# Tuning an antibody Fv against a cupin protein

The target is a cupin domain-containing protein from Pseudomonadota, possibly a single domain of it.

Target sequence: MVTFPPNGYTPAHRHPGSVNAVVLEGTVRSQMEGGPPTAYTVGQTWFEAPRALHMFAENPDPVHPAKLLATFVADTNCGPLMLPPDEN

Starting Fv: VH: QVQLVQSGAEVKKPGASVKVSCRASGYTITESGISWVRQAPGQGLEWMGWIRPISGSTDYSQKLQGRVTMTTDTSTNTVYMELRTLQSDDTAVYYCARDGPGSIFTFTDDGMAVWGQGTTVTVSS VL: DVVMTQSPLSLPVTLGQPASISCRSSQSLVDIDGYTLLNWFQQGPGQSPRRLIYKVSNRDSGVPDRFSGSGSGTDFTLKISRVEAEDVGVYYCMQDLHSPYTFGGGTKVEIK

Here is the predicted structure of the unmutated complex.
């Protein structure tokens, strides 16, 4: 479970496996490399392929928090689940 | 070293606009946010808003909503602040500051630790 | 808007003596994770502001240990254990939890 405070965000990053994200509360604006920034509301999802660049995710609300559930599917012993954006 | 260098002083008439630049060196502007703060002569500090260059998201002080626009140019590693419909009480020194609001992956606080040198904007008739 | 109230407005201090600056917020500055988002800034004559303290009590890199911050909820204090000539300037508290972010009115520290 990931909680975004008002105006909260994630910087650019990658994951060693795939991620499925579903918004549980509020709105999360998210952009994968090669796609447009998209606002996701409760019940909406996005997918992150293994090692894909996640440009950012953010809560655009200056007052209310947002929440999402991130489900990871990765190999055992894959190391850290968060990788720097500079893979290449 | 991380530095923010701002454009030079401006003299404007009421009703005009001003656009102040803030060029970063020592890091890439998409790595963090930029806040703008102003200080009228002999007065305290007033936060104007921030921009997150990687997403383009902004949060403007309600007092200035509708008159302020912040933009980025990643090719020059620069953030801009434009204030429109200037009045005499907009006379101030305008500062940019590196700001890291709300990152949930790192809790290192870089909020307004690095400031530009300031840009004096004078609005007079 | 969160009102940040500083006292005193002017603080003449003898060199080598302690100084204490108070800041009070009109609302709690505690975020959903339990952090308190209260900062202290110093502005020397003719200079840009410089952050001294973040999250109540954390000194920035390069800030002398004679500066310390404390407080909780809505009441905060900046202390300088032994004032030096270079400490002259205006000190501001600032909250960055509730938009719009707001500064205190400032406390001018002078050597008497």
């Amino acid at each position: 479970m990931v909680t975004f405070p008002p105006n909260g965000y994630t910087p650019a990053h990658r994951h060693p496996g795939s991620v499925n994200a579903v918004v549980l509360e509020g709105t999360v604006r998210s952009q994968m490399e090669g796609g447009p920034p998209t606002a996701y509301t409760v019940g909406q999802t996005w997918f992150e392929a293994p090692r894909a660049l996640h440009m950012f995710a953010e809560n655009p609300d200056p007052v209310h928090p947002a929440k999402l559930l991130a489900t990871f599917v990765a190999d055992t012993n894959c190391g850290p689940l968060m990788l720097p954006p500079d893979e290449n | 070293q991380v530095q923010l260098v701002q454009s030079g002083a401006e003299v404007k008439k009421p009703g005009a606009s001003v656009k102040v630049s803030c060029r970063a060196s020592g890091y890439t502007i998409t790595e963090s946010g930029i806040s703008w703060v102003r200080q009228a002569p002999g007065q305290g500090l007033e936060w104007m808003g921030w921009i997150r260059p990687i997403s383009g998201s902004t949060d403007y002080s309600q007092k200035l909503q509708g008159r302020v626009t912040m933009t980025t140019d990643t090719s020059t590693n620069t953030v801009y602040m434009e204030l429109r419909t200037l009045q005499s009480d907009d006379t101030a020194v305008y500062y940019c500051a590196r700001d890291g609001p709300g990152s949930i992956f790192t809790f290192t606080d870089d909020g307004m630790a690095v400031w530009g040198q300031g840009t004096t904007v004078t609005v007079s008739s | 808007d969160v009102v940040m109230t500083q006292s005193p407005l002017s603080l003449p201090v003898t060199l080598g003596q302690p100084a204490s600056i108070s800041c009070r917020s009109s609302q709690s500055l505690v975020d959903i994770d339990g952090y308190t988002l209260l900062n202290w800034f110093q502005q020397g004559p003719g200079q840009s502001p410089r952050r001294l303290i973040y999250k109540v009590s954390n000194r920035d890199s390069g800030v002398p240990d004679r500066f310390s911050g404390s407080g909780s909820g809505t009441d905060f204090t900046l202390k300088i254990s032994r004032v030096e000539a270079e400490d002259v300037g205006v000190y501001y508290c600032m909250q960055d939890l509730h938009s719009p972010y707001t500064f205190g009115g400032g406390t001018k520290v002078e050597i008497k």

All structures and outcomes here are computed, with effects judged by comparing modelled interfaces rather than by measurement. H: and L: mark the antibody's heavy and light chains, each numbered sequentially; unprefixed residues are the target's.

The starting design sits mainly on target strands. In CDR-H2, H:Arg52 forms a salt bridge with Glu58, hydrogen-bonds to the Asn7 backbone and lies against Tyr9. H:Ser55 and H:Ser57 also hydrogen-bond to Glu58, while H:Ile54 and H:Ser55 touch Phe56. In CDR-H3, H:Gly102 and H:Ile104 make backbone-to-backbone hydrogen bonds with Tyr9, and H:Phe105 rests on Thr10, Pro11, His13 and Met82. L:Ile32 meets Pro65.

## 1. Swaps at H:31, H:32 and H:55

Computationally, the variant carrying H:glutamate 31 to isoleucine, H:serine 32 to asparagine and H:serine 55 to glutamate binds very unfavorably compared with the starting design. No reliable pose emerges. The original CDR-H1 residues only graze Tyr9, whereas H:Ser55 hydrogen-bonds to Glu58. A glutamate there could repel Glu58, though the swaps cannot be separated.

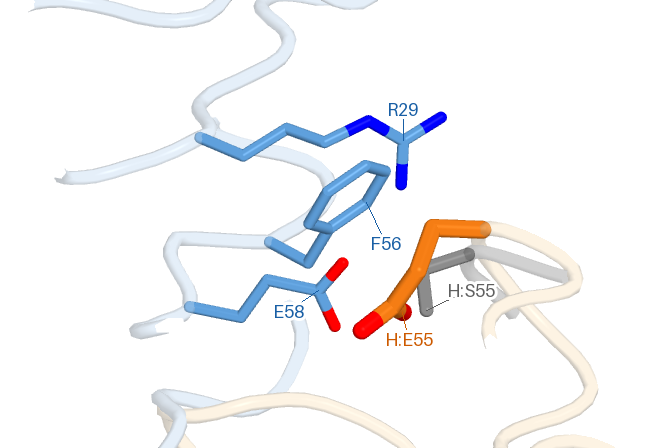
H:serine 55 to glutamate, overlaid on the earlier pose near Arg29, Phe56 and Glu58, with the old side chain gray, the new one orange and target residues blue. Throughout, dashed lines are the polar contacts of just the one model drawn; some don't hold up in repeat predictions, and the text doesn't count them.

## 2. Swap at H:55

With H:serine 55 to valine, the complex is predicted to form far less readily. The model cannot place this variant with confidence. Valine lacks the hydroxyl that can bond to Glu58 and adds a branch beside Phe56, so lost polarity, crowding or both may be responsible.

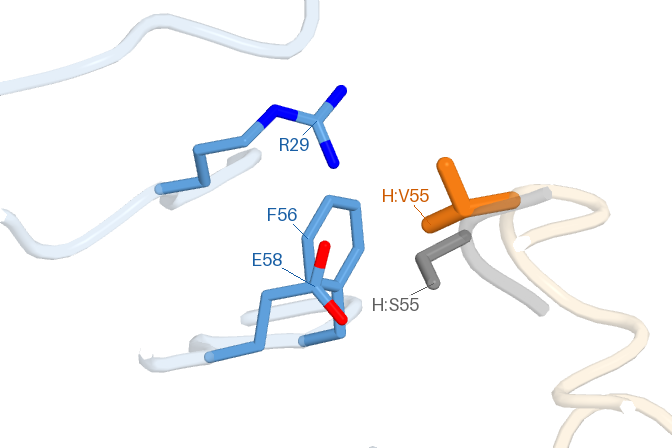
H:serine 55 to valine, with Arg29, Phe56 and Glu58.

## 3. Swaps at H:52, H:54 and L:32

The variant with H:arginine 52 to isoleucine, H:isoleucine 54 to valine and L:isoleucine 32 to valine is likely to bind far less avidly than the running best. Its placement is uncertain. The valines shorten side chains that touch Phe56 and Pro65. Losing arginine's salt bridge and hydrogen bond looks more serious, but is not isolated here.

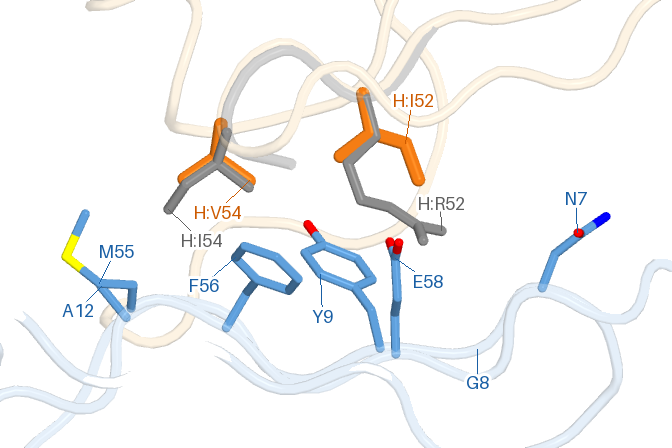
H:arginine 52 to isoleucine and H:isoleucine 54 to valine, overlaid on the earlier pose near Asn7, Tyr9, Phe56 and Glu58.

## 4. Swap at H:52

In the model, H:arginine 52 to histidine compares very unfavorably with the running best. Again there is no dependable pose. Histidine is shorter and mostly neutral, so it probably cannot span the Asn7 backbone and Glu58 as arginine does.

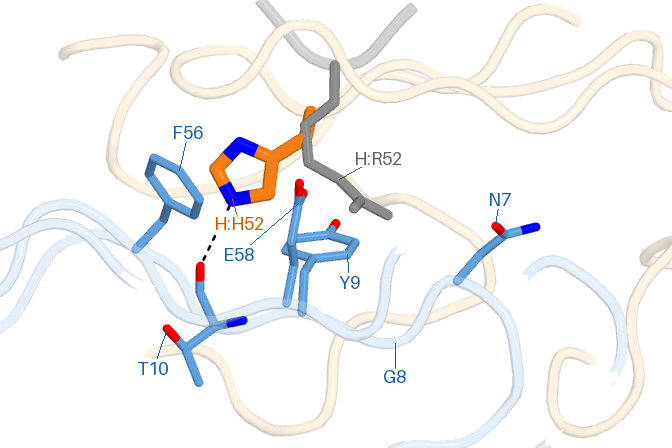
H:arginine 52 to histidine, with Asn7, Tyr9 and Glu58.

## 5. Swap at H:31

After H:glutamate 31 to aspartate, the complex is expected to form about as readily. A faint contact with Tyr9 gives way to a faint one with Pro11, consistent with a peripheral position. The starting design remains the running best.

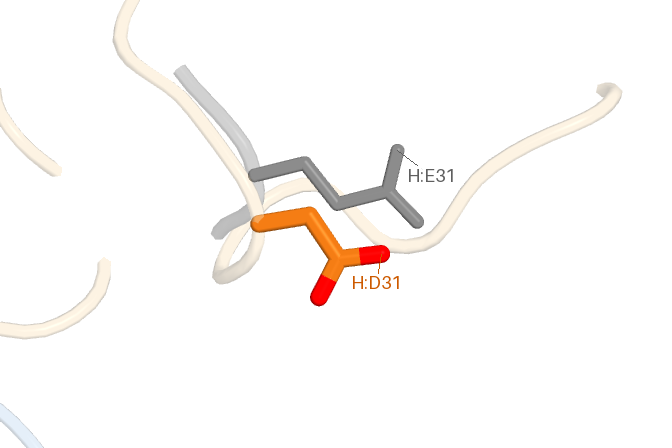
H:glutamate 31 to aspartate, with no target residue close enough to draw.

## 6. Swap at H:106

The H:threonine 106 to proline variant is predicted to bind more avidly than the running best. Neither residue keeps steady contact with the target, so contacts do not explain the gain. Proline restricts the backbone and may brace CDR-H3 just after H:Ile104 and H:Phe105. The swap carries forward.

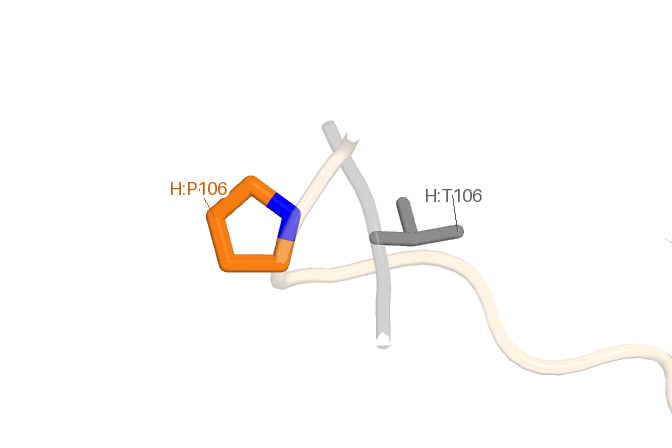
H:threonine 106 to proline, with no target residue close enough to draw.

## 7. Swaps at H:102, H:103 and H:104

Computationally, combining H:glycine 102 to phenylalanine, H:serine 103 to tryptophan and H:isoleucine 104 to phenylalanine is very unfavorable against the running best. The complex has no trustworthy arrangement. The original segment hugs Tyr9, with H:Ile104 also covering Phe4, Pro5 and Thr10. Three aromatic rings plausibly obstruct the close approach that backbone pairing requires.

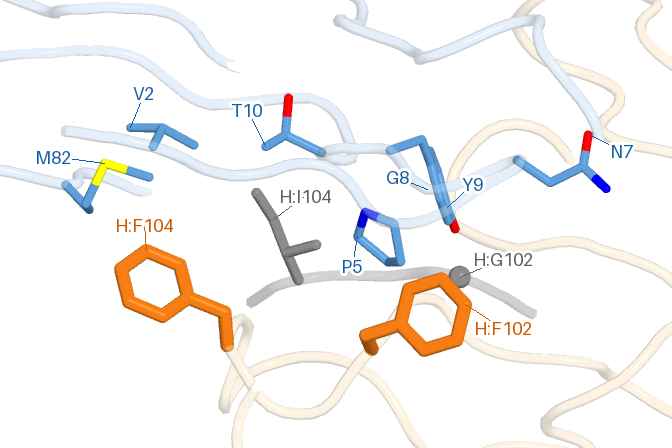
H:glycine 102 to phenylalanine and H:isoleucine 104 to phenylalanine, overlaid on the earlier pose near Pro5, Tyr9 and Thr10.

## 8. Swaps at H:56, H:107 and L:33

With H:glycine 56 to aspartate, H:phenylalanine 107 to methionine and L:aspartate 33 to leucine, the complex is predicted to form more readily. Neither heavy-chain position has a lasting target contact before or after. L:Leu33 settles against Pro5, which the aspartate does not engage. A nonpolar side chain suits that ring, although the gain belongs to the set. All three carry forward.

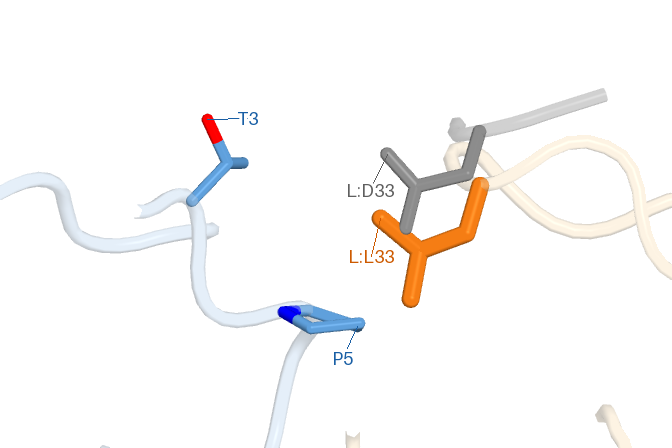
L:aspartate 33 to leucine, with Thr3 and Pro5.

## 9. Swaps at H:33, L:32 and L:97

The variant with H:glycine 33 to asparagine, L:isoleucine 32 to valine and L:leucine 97 to threonine is expected to bind more avidly than the running best. H:Asn33 now brushes Tyr9, while L:97 still has no steady contact. L:Ile32 lies on Thr3 and Pro5 in the running best; valine keeps both and adds Pro65. Elsewhere, H:Asp59 gains a hydrogen bond to Asn7. This suggests a subtle reseating that no single swap can claim. All three are kept.

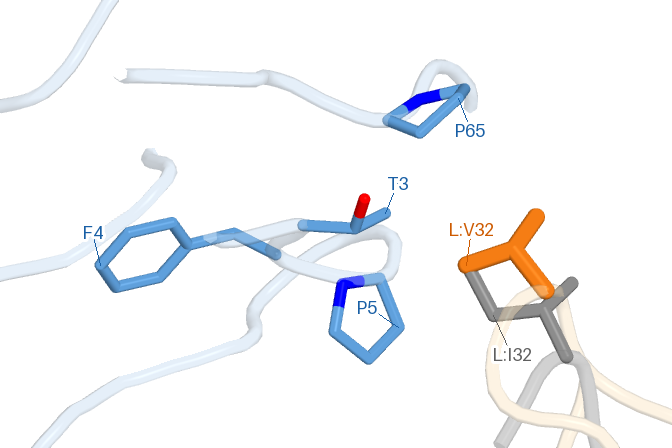
L:isoleucine 32 to valine, with Thr3, Pro5 and Pro65.

## 10. Swap at L:99

In the model, the variant carrying L:serine 99 to phenylalanine binds very unfavorably compared with the running best. Its position on the target is unresolved. This CDR-L3 serine only skims Asn7 and Pro62, but the gap may be too narrow for a phenyl ring.

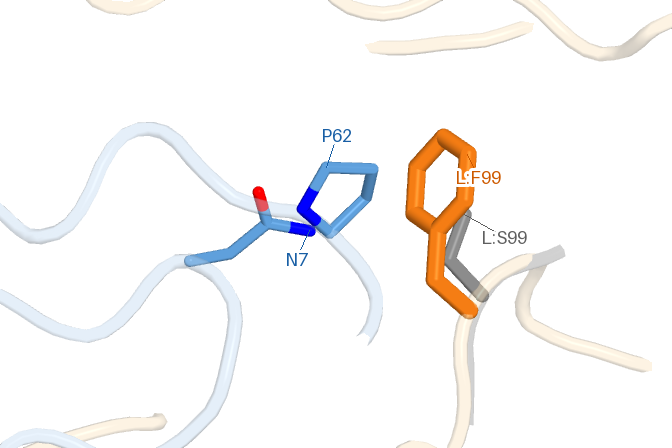
L:serine 99 to phenylalanine, overlaid on the earlier pose near Asn7 and Pro62.

## 11. Swap at H:101

After H:proline 101 to serine, the complex is predicted to form more readily. Both residues merely graze Tyr9, leaving the gain unexplained by contacts. A freer backbone might help neighboring H:Gly102 pair with the target. Serine carries forward.

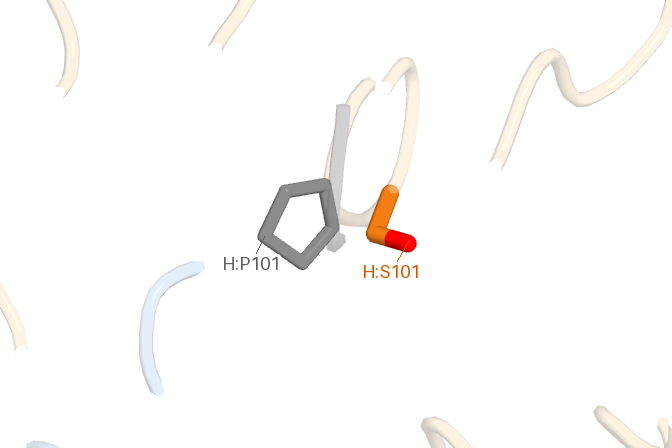
H:proline 101 to serine, with no target residue close enough to draw.

## 12. Swaps at H:33, H:55 and H:104

The variant with H:asparagine 33 to valine, H:serine 55 to threonine and H:isoleucine 104 to glycine is likely to bind far less avidly than the running best. No convincing pose is found. Glycine removes the side chain covering Phe4 and Thr10. Threonine keeps a hydroxyl for Glu58 but branches like valine, and H:33 loses its amide beside Tyr9. Any of these could contribute.

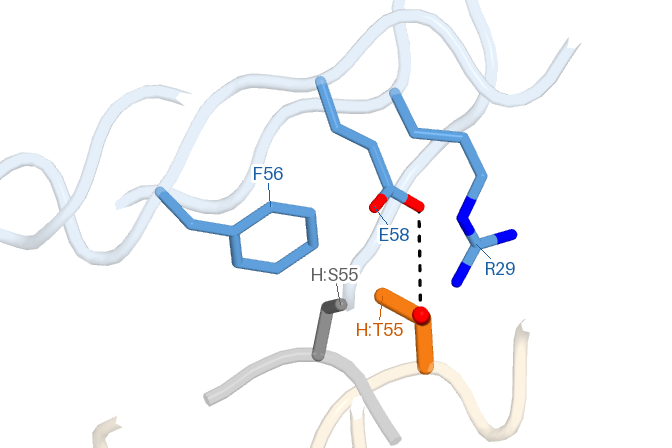
H:serine 55 to threonine, with Arg29, Phe56 and Glu58.

## 13. Swap at H:54

Computationally, H:isoleucine 54 to phenylalanine compares unfavorably with the running best. Isoleucine nestles against Met55 and Phe56. Phenylalanine keeps Phe56 but trades Met55 for Tyr9, suggesting that a flat ring fits this patch less well than a branched aliphatic chain.

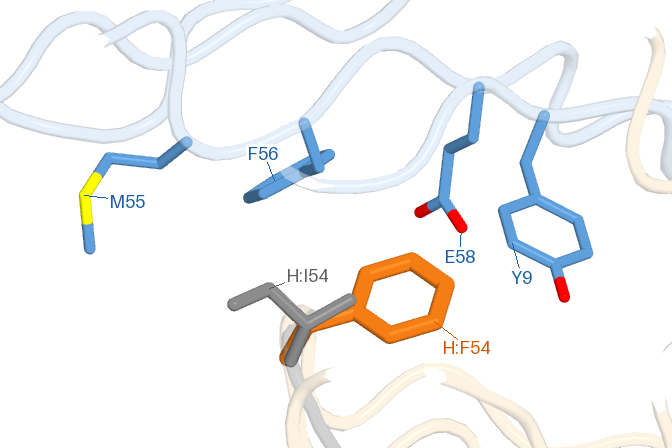
H:isoleucine 54 to phenylalanine, with Tyr9, Met55 and Phe56.

## 14. Swap at H:52

With H:arginine 52 to leucine, the complex is expected to form far less readily. Leucine still lies against Tyr9, but the Glu58 salt bridge and the bond to the Asn7 backbone disappear. A new contact between H:Asp59 and Asn7 does not compensate. Together with the histidine and isoleucine variants, this points to a need for arginine's charge and reach.

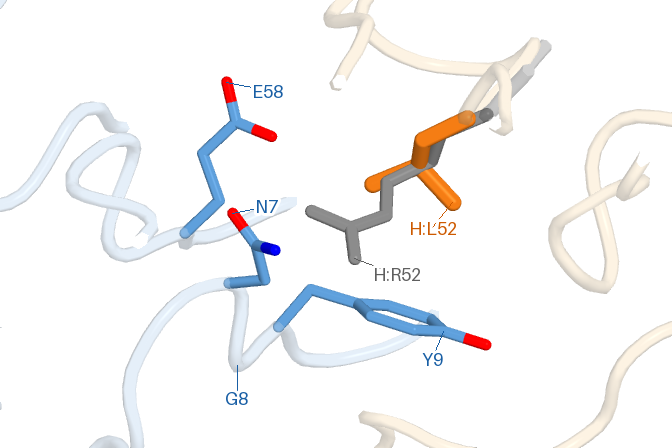
H:arginine 52 to leucine, with Asn7, Tyr9 and Glu58.

## 15. Swap at H:33

The H:asparagine 33 to isoleucine variant is predicted to bind less avidly than the running best. Isoleucine presses on Tyr9 where asparagine only brushes it, so more contact is not automatically better. Its branched bulk may disturb how CDR-H2 and CDR-H3 meet that tyrosine.

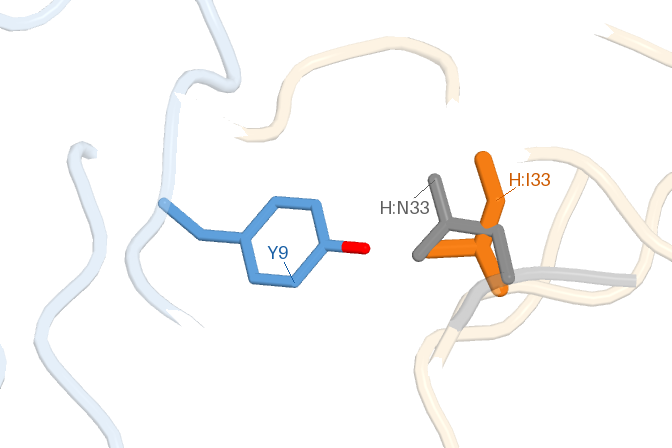
H:asparagine 33 to isoleucine, with Tyr9.

## The resulting design

Variant 11 is the best overall, with a confidently modelled interface and far better predicted binding than the start. It carries H:Asn33, H:Asp56, H:Ser101, H:Pro106, H:Met107, L:Val32, L:Leu33 and L:Thr97.

Final Fv: VH: QVQLVQSGAEVKKPGASVKVSCRASGYTITESNISWVRQAPGQGLEWMGWIRPISDSTDYSQKLQGRVTMTTDTSTNTVYMELRTLQSDDTAVYYCARDGSGSIFPMTDDGMAVWGQGTTVTVSS VL: DVVMTQSPLSLPVTLGQPASISCRSSQSLVDVLGYTLLNWFQQGPGQSPRRLIYKVSNRDSGVPDRFSGSGSGTDFTLKISRVEAEDVGVYYCMQDTHSPYTFGGGTKVEIK

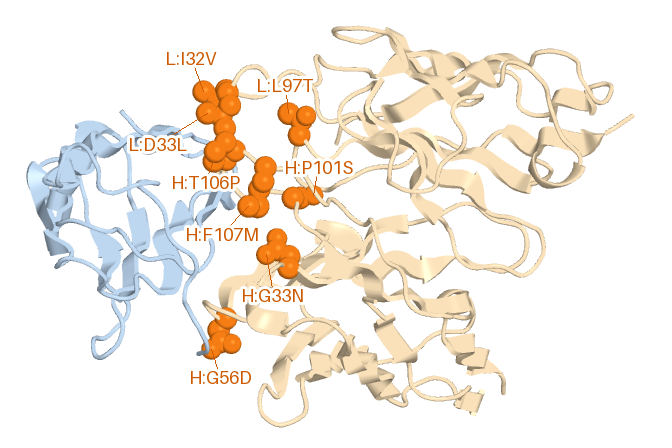
The final complex, with the target pale blue, the binder pale orange and side chains that differ from the start as orange spheres.

## What this target wants

The predictions favor a polar anchor on Glu58: long, positive H:Arg52, supported by the small hydroxyl side chains of H:Ser55 and H:Ser57. Beside it, they prefer aliphatic H:Ile54 on Met55 and Phe56. The best design also pairs the backbones of H:Gly102 and H:Ile104 with Tyr9, with H:Ile104 and H:Phe105 supplying nonpolar cover. L:Val32 and L:Leu33 extend that cover to Thr3 and Pro5, though both arrive in grouped swaps.

The modelled gains come from around this core, including proline at H:106 and serine at H:101. The predictions disfavor shorter, uncharged residues at H:52, valine at H:55, isoleucine at H:33, and phenylalanine at H:54 or L:99, as well as filling H:102 to H:104 with aromatic rings.